# Side-chain replacements in a minibinder against a PilZ domain-containing protein

The target is a PilZ domain-containing protein from Planctomycetota, possibly a single domain of it.

Target sequence: MLRLSGTAPNMDVENAVRDLLEEDAFYDRIENRSAHREHLVRPVTMQIRGSSETILSFSRGVSAAGIGLITDVEIPERSTAVLTIESLKGGPVKVLAQCRWCRPFGANWKISGWQFINIHR

Starting minibinder: MSEKEKLIEKVAEKIIDLLESWIAEHIPPERRAEILAEAKAKFKNLNPIEKLLAIGKIFEEIEKIIEKLEQ

Folding the sequences together gives this model.
């Protein structure tokens, strides 16, 4: 379950998120399927500011305002990162985002909520 | 296999590890084998894109089961 602070959405981010969600809706129609669109699973590469390490994670869900990411490491609140979100058909979506919270998710995993800032170039 | 497909396979492996850990941690032993077998069967013949889509649905169902058990 993603909880994200209210913010004025960046239109380019909204368009990119719409494209990602449209991919799932397209496949849902083909498979005659579940209506729950909070769950979007995509590989996400995280380049955290101040770290030379790149973290491979995956999303649990996405909205126009933000994304939930699952990692095997803790992410400090207020960390800023460039997130590279893989699409199924197109090129990846690169966004600048800030971690708003991080919670335990099973024994060795964490889930973190990220607020989108803008498309990263 | 494309670079995108390789990345998807790496993530699918991580997600399978997560699911197994969750099942072991939260699901009673008598239900674990059934749930894990169902999840593995769904994955067996799927390409990477299909795996990601199926994982989202399985993940949602397992979260619902865990919520009910923790009440």
């Amino acid at each position: 379950m993603l909880r994200l602070s209210g913010t004025a959405p960046n239109m380019d981010v909204e368009n990119a998120v719409r494209d990602l969600l449209e991919e799932d809706a397209f496949y849902d129609r083909i498979e005659n399927r579940s209506a729950h669109r909070e769950h979007l699973v995509r590989p996400v590469t995280m380049q955290i500011r101040g770290s030379s390490e790149t973290i491979l994670s995956f999303s649990r869900g996405v909205s126009a305002a933000g994304i939930g990411l699952i990692t095997d490491v803790e992410i400090p609140e207020r960390s800023t990162a460039v997130l590279t979100i893989e699409s199924l058909k197109g090129g990846p979506v690169k966004v600048l985002a800030q971690c708003r919270w991080c919670r335990p998710f099973g024994a060795n995993w964490k889930i973190s909520g990220w607020q989108f800032i803008n498309i990263h170039r | 296999m494309s670079e995108k497909e390789k990345l998807i396979e790496k993530v699918a492996e991580k997600i399978i590890d997560l699911l197994e850990s969750w099942i072991a941690e939260h699901i009673p032993p008598e239900r674990r084998a059934e749930i894990l077998a169902e999840a593995k069967a769904k994955f067996k013949n799927l390409n990477p894109i299909e795996k990601l889509l199926a994982i989202g649905k399985i993940f949602e169902e397992i979260e619902k089961i865990i919520e009910k058990l923790e009440q």

All structures and binding outcomes here are computed predictions, and none has been measured experimentally.

## Trial 1

The starting design is the first reference, the best design so far against which a variant is judged. What does I49→F, in the binder's third helix, do?

Prediction: Modelled binding stays about the same. Binder I49 touches target Y27 and L88, while phenylalanine keeps only L88. Elsewhere, binder L53 reaches target L88, and binder K14 forms a salt bridge with target D72. These gains may offset the loss, and the reference keeps I49.

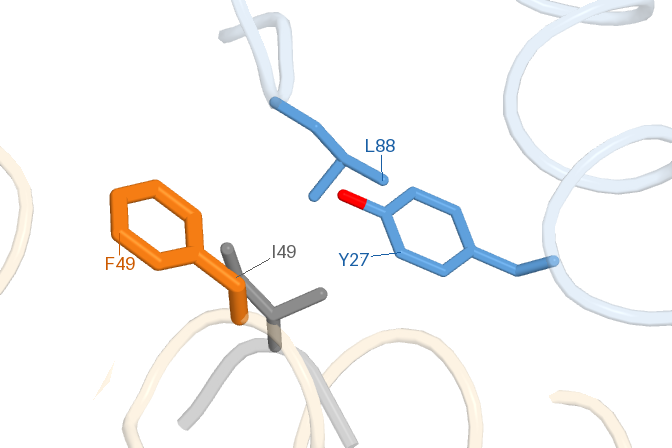
I49→F beside target Y27 and L88, with the old side chain in gray, the new one in orange and target residues in blue. These views use one predicted model apiece and draw its polar contacts as dashes; the text goes by what most predictions agree on, which may be fewer bonds.

## Trial 2

How does the binder fare with L18→F in its first helix?

Prediction: The replacement is predicted to improve binding. Both side chains sit against target F58, I70, F105 and W109, a largely aromatic patch on the strands that a flat ring probably fills better. Binder K14 also gains a salt bridge with target D72, while binder I8 draws away from target P43. F18 is carried forward.

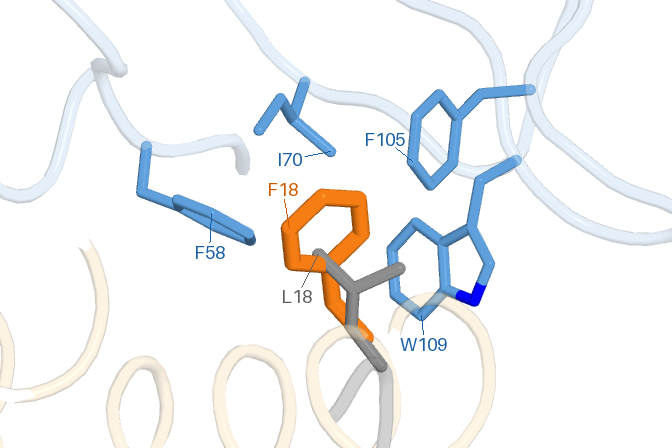
L18→F among target F58, I70, F105 and W109.

## Trial 3

What follows from L7→A + D17→E + L53→V, spread over the binder's first and third helices?

Prediction: The modelled interaction gets weaker. Alanine at binder position 7 retains target E86 but loses P43 and L56. Binder E17 rests on target W109, which D17 only grazes, and binder V53 still meets target Y27. Lost nonpolar contact at position 7 is a plausible cause, though the three effects cannot be separated. The reference stands.

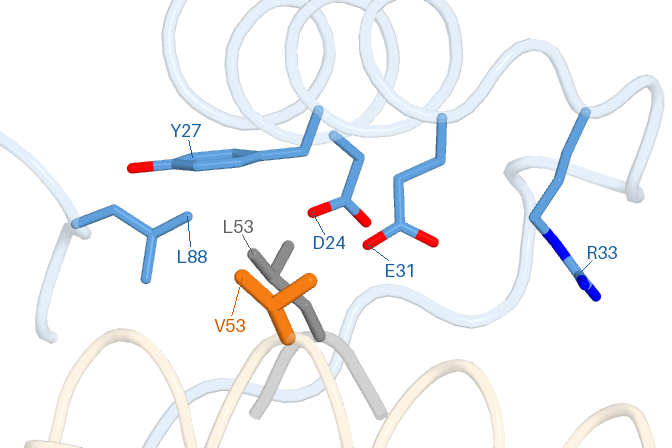
L53→V with target D24, Y27, E31, R33 and L88.

## Trial 4

Does exchanging an aromatic ring system for a charge, with W22→R in the binder's first helix, matter?

Prediction: It is predicted to stabilize the complex greatly. Arginine lies against target F105 as tryptophan does, and a positive group can interact favorably with an aromatic ring. Farther away, binder K4 gains a hydrogen bond to the backbone of target L88, binder L53 meets that same leucine, and binder F59 reaches target H39. Binder L7 loses target P43, and binder E63 loses a hydrogen bond to target H39.

The benefit may therefore come from a shift in how the whole binder sits. R22 joins the reference.

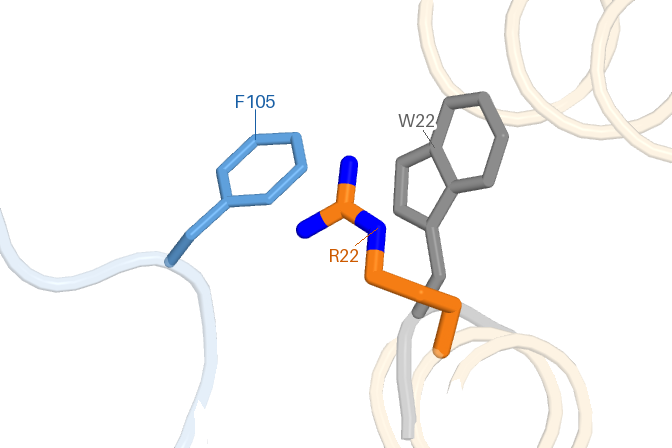
W22→R next to target F105.

## Trial 5

What is the combined effect of I15→V + I16→L + F18→N in the binder's first helix?

Prediction: Together they are predicted to impair binding. Binder position 15 still touches target F58, and position 16 has no lasting target contact either way. Binder N18 retains target F58, F105 and W109 and hydrogen-bonds to the F105 backbone, but loses target I70. A small polar amide probably covers this patch poorly, although its effect is not isolated. None of the three is kept.

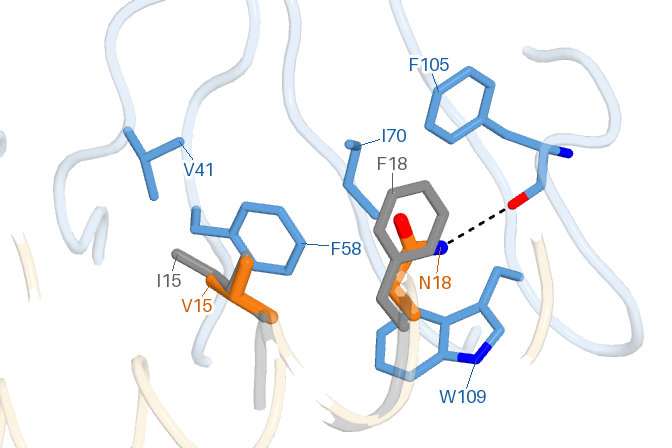
F18→N and I15→V with target V41, F58, I70, F105 and W109.

## Trial 6

What about adding a little bulk to the binder's first helix with A12→V?

Prediction: Predicted binding is essentially unchanged. Neither alanine nor valine engages the target consistently, so the extra methyl groups apparently add nothing to the interface. The reference stays as it is.

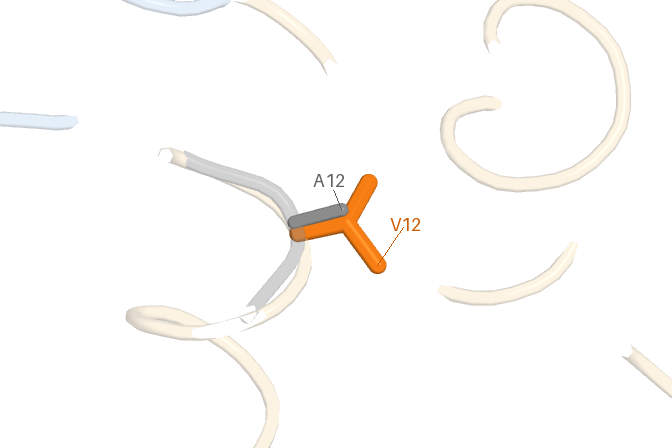
A12→V, with no target residue near enough to draw.

## Trial 7

How does the complex respond to N45→G in a binder loop?

Prediction: The modelled interaction is about as strong as before. Glycine allows a loop more backbone conformations, but this position makes no sustained contact with the target in either form. The reference retains N45.

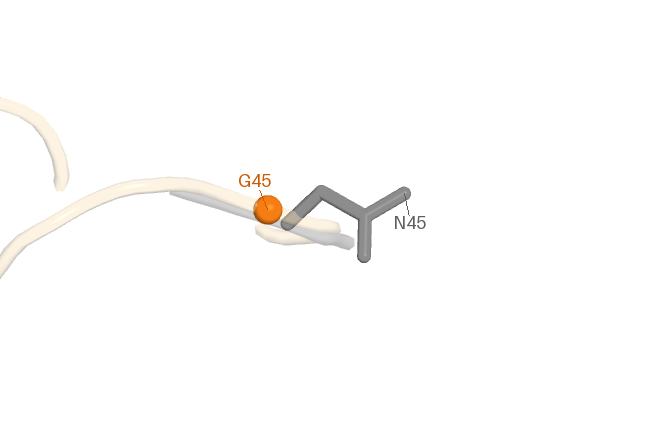
N45→G, with no target residue within drawing distance.

## Trial 8

What happens with L53→D in the binder's third helix?

Prediction: This replacement is predicted to destabilize the complex. Binder L53 touches target Y27 and L88. Aspartate keeps only Y27 and brings a negative charge close to target D24. Repulsion and lost nonpolar contact probably both contribute, even though binder L52 now reaches target L88. Leucine stays.

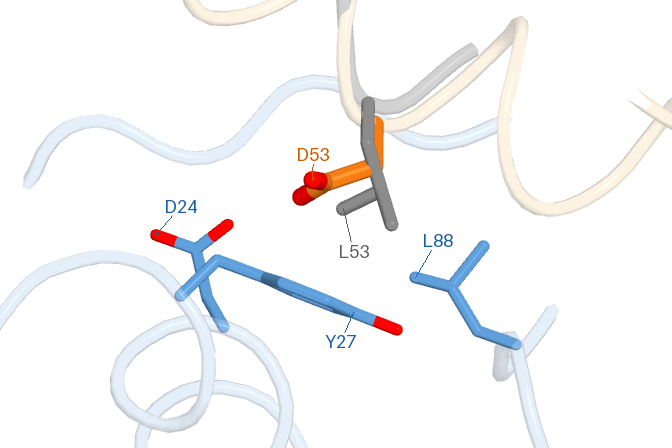
L53→D near target D24, Y27 and L88.

## Trial 9

What does one added hydroxyl group do, with F18→Y in the binder's first helix?

Prediction: The modelled interaction gets much weaker. Tyrosine touches target F58, I70, F105 and W109 just as phenylalanine does, so the contacts alone do not explain the drop. The hydroxyl may lack room, or be buried without a hydrogen-bond partner. F18 remains in the reference.

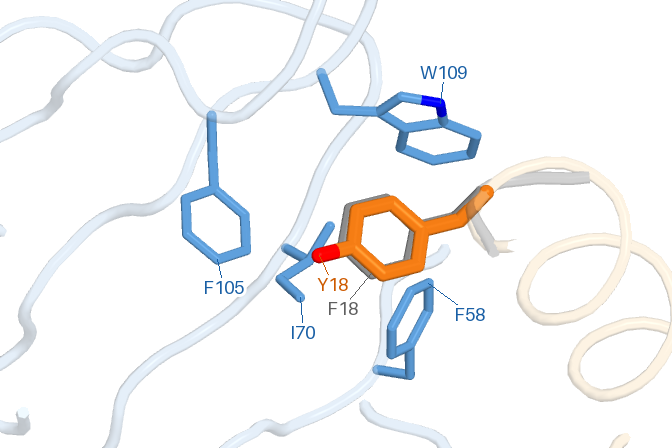
F18→Y among target F58, I70, F105 and W109.

## Trial 10

How does a longer nonpolar side chain, V11→L, suit the binder's first helix?

Prediction: It is predicted to impair binding severely. Binder V11 nestles among target P43, L56 and F58, and leucine loses L56 despite being larger. Binder L7 also loses target L56, and binder F59 loses target H39, while binder K14 gains target W109. The extra bulk may push the helix out of a close fit. Valine is retained.

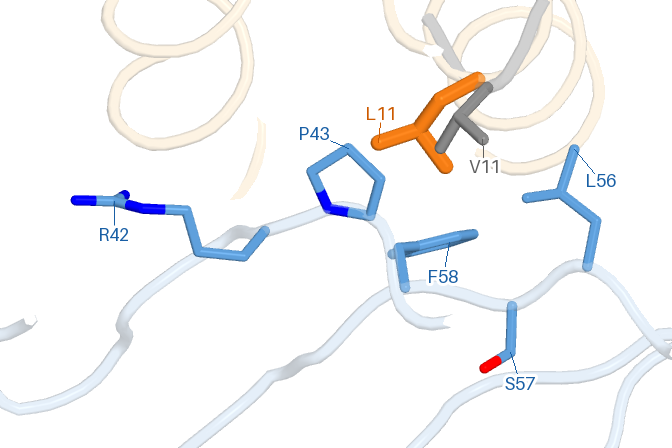
V11→L with target R42, P43, L56, S57 and F58.

## Trial 11

What comes of F59→Y in the binder's third helix?

Prediction: The modelled interaction weakens. Binder F59 contacts target H39, V41, F58, R60 and I70, whereas tyrosine holds only R60. The polar tip probably keeps the ring from settling into this partly hydrophobic site. Binder L7 regains target P43, but the variant is set aside.

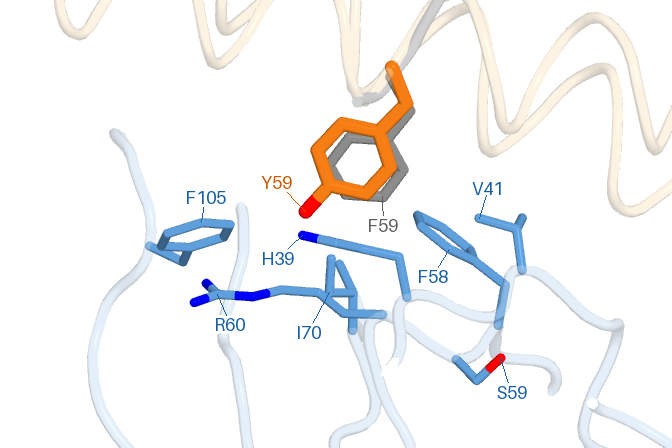
F59→Y with target H39, V41, F58, R60, I70 and F105.

## Trial 12

Where does I8→R + F18→I + F59→R, in the first and third helices, leave the binder?

Prediction: The combination is predicted to destabilize the complex greatly. The variant cannot be placed reliably on the target, so its contacts are unknown. In the reference, binder I8 only brushes target P43, while binder F18 and F59 both lean on target F58 and I70. Removing both rings plausibly disrupts the hydrophobic center, but no single replacement can be blamed. The reference is unchanged.

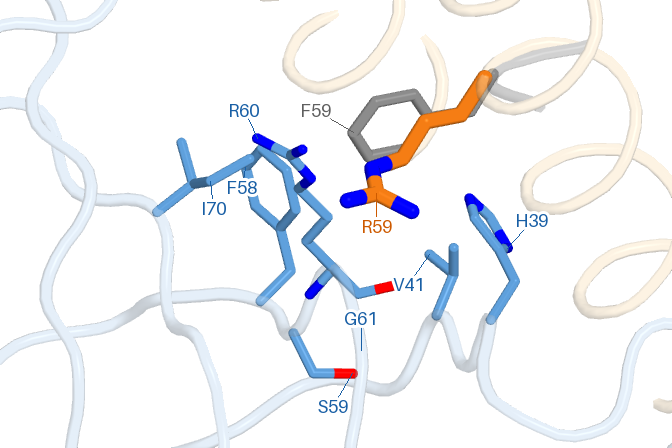
F59→R, with the variant overlaid on the reference pose, near target H39, V41, F58, R60 and I70.

## Trial 13

Does moving a side chain's branch point, with L7→I in the binder's first helix, make a difference?

Prediction: The change is predicted to impair binding. Binder L7 reaches target L56 and E86, but isoleucine reaches only E86. Alanine also loses target L56 in trial 3, which suggests that leucine's reach matters as well as its nonpolar character. L7 is kept.

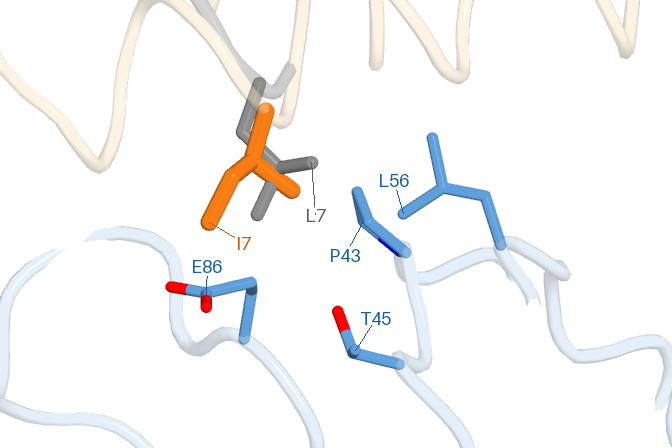
L7→I beside target P43, T45, L56 and E86.

## Trial 14

What results from removing three charges from the binder's first and third helices, with K4→I + E60→Q + E63→F?

Prediction: The modelled interaction becomes far weaker. Binder K4 hydrogen-bonds to the backbone of target loop residues S87, L88 and G90, which isoleucine's side chain cannot do, and it merely skims target E86. Binder F63 trades a salt bridge with target R60 for packing against target R60 and F105. Binder Q60 stays on target H39 and adds a hydrogen bond to its backbone.

Elsewhere, binder E67 pairs with target R60, binder R22 meets target G106, and binder F59 loses target H39. The lost polar links at binder positions 4 and 63 probably outweigh the gains, in unknown shares. Nothing is carried forward.

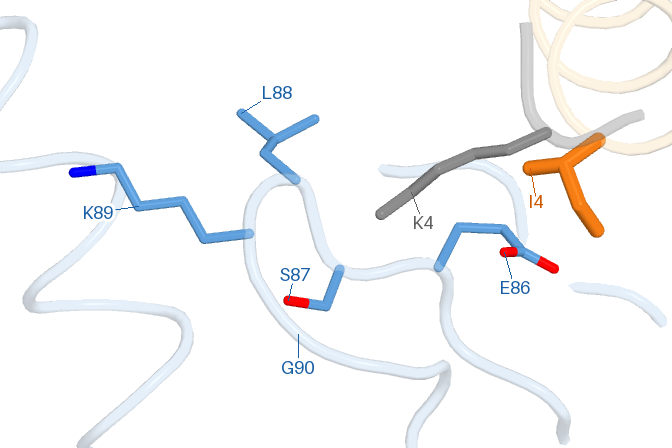
K4→I beside target E86, S87, L88, K89 and G90.

## Trial 15

What if E63→R, in the binder's third helix, is the only replacement?

Prediction: It is predicted to impair binding sharply. The salt bridge between binder E63 and target R60 gives way to neighboring positive charges. Binder F59 also loses target H39 and V41, although binder L7 gains target P43. Repulsion likely disturbs the nearby packing, and the reference keeps its glutamate.

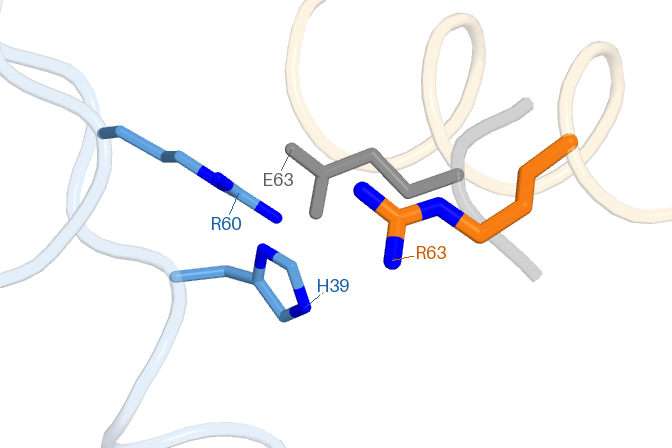
E63→R with target H39 and R60.

## Trial 16

How does F43→L, in the binder's second helix, affect the complex?

Prediction: The replacement is predicted to stabilize it. Neither side chain has a persistent target contact, so any effect is probably indirect. Binder L7 gains target P43, and binder K57 meets target D28 and forms a salt bridge with it. Leucine may let the binder's helices settle differently. This variant becomes the reference.

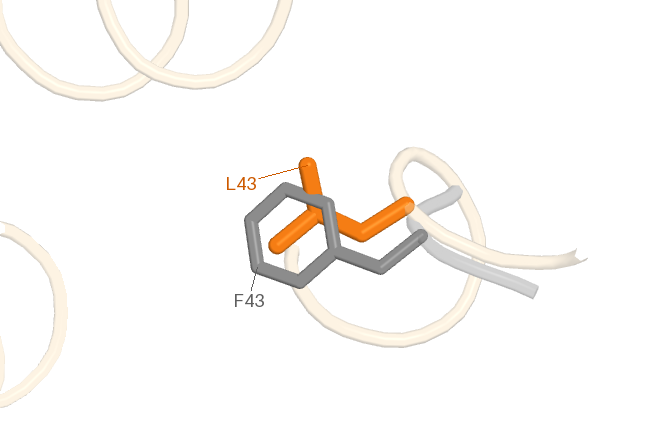
F43→L, with no target residue close enough to show.

## Trial 17

What does A12→V + I23→M + A54→K do across the binder's first and third helices?

Prediction: The modelled interaction gets stronger. None of these positions touches the target consistently, before or after. Binder E60 gains a salt bridge with target R37, and a hydrogen bond to the backbone of target A107 passes from binder E25 to binder S21. A12→V alone is neutral on an earlier reference, but that does not reveal which replacement helps here. All three are carried forward.

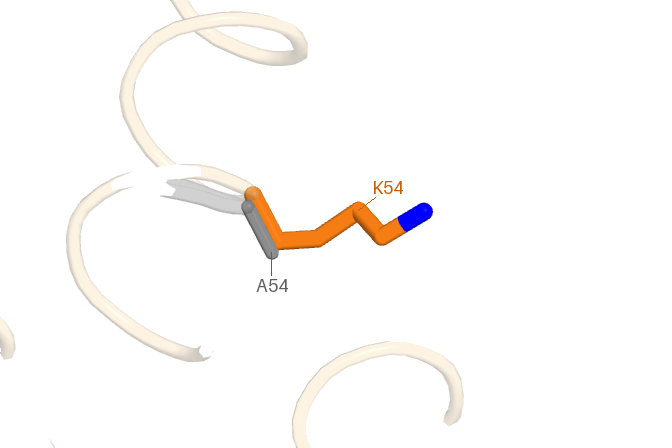
A54→K, with no target residue near enough to appear.

## Trial 18

What is the effect of L52→H in the binder's third helix?

Prediction: Histidine is predicted to destabilize the complex markedly. It preserves leucine's contact with target P43, adds target L88 and hydrogen-bonds to the backbone of target V41. Binder K4, I15 and E60 gain contacts with target L88, V41 and H39, respectively. However, binder I49 loses target L88, and binder E60 loses its salt bridge with target R37.

These contacts do not readily explain so large a drop, though burying a polar ring may be costly. L52 stays.

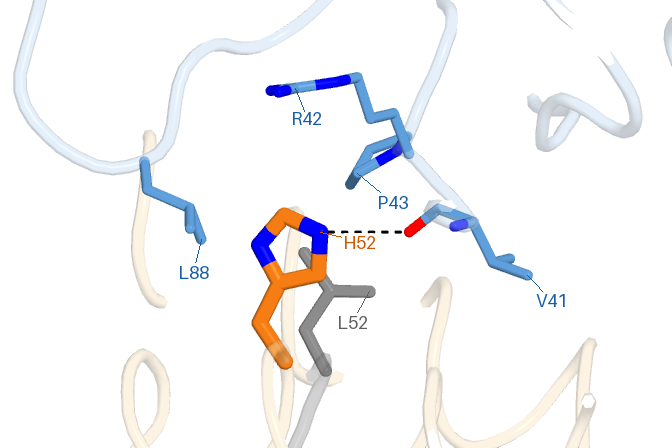
L52→H with target V41, R42, P43 and L88.

## The best design and what the predictions favor

The best design is the reference from trial 17, which carries A12→V + L18→F + W22→R + I23→M + F43→L + A54→K. It is predicted to bind much more strongly than the starting design, and its interface is modelled with confidence.

Final sequence: MSEKEKLIEKVVEKIIDFLESRMAEHIPPERRAEILAEAKAKLKNLNPIEKLLKIGKIFEEIEKIIEKLEQ

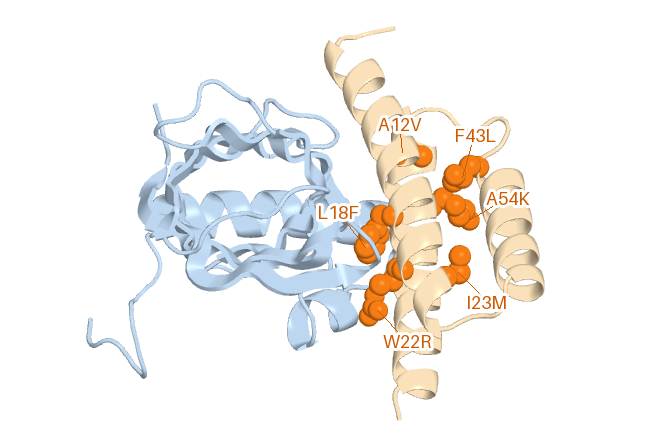
The whole final complex, with the target in pale blue, the binder in pale orange and side chains that differ from the start as orange spheres.

The predictions favor a closely fitted nonpolar center built from the binder's first and third helices. Phenylalanine suits binder position 18, against target F58, I70, F105 and W109, and binder position 59, against target V41, R60 and I70. Binder L7 and V11 fit target P43 and L56, while binder L52 covers target P43 and binder L53 covers target Y27 and L88.

Around that center, they favor complementary polar groups. Binder K4 bonds to the backbone of the target loop from S87 to G90. Binder K14 and K57 pair with target D72 and D28, binder E60 with target R33 and R37, and binder E63 with target R60, although only E63 among these is tested alone. Arginine is strongly preferred to tryptophan at binder position 22, beside target F105. Positions away from the interface, such as binder 43, can also improve predicted binding.

The predictions disfavor tyrosine at binder positions 18 and 59, the bulkier leucine at 11, isoleucine at 7 and histidine at 52, as well as a negative charge beside target D24 or a positive one beside target R60.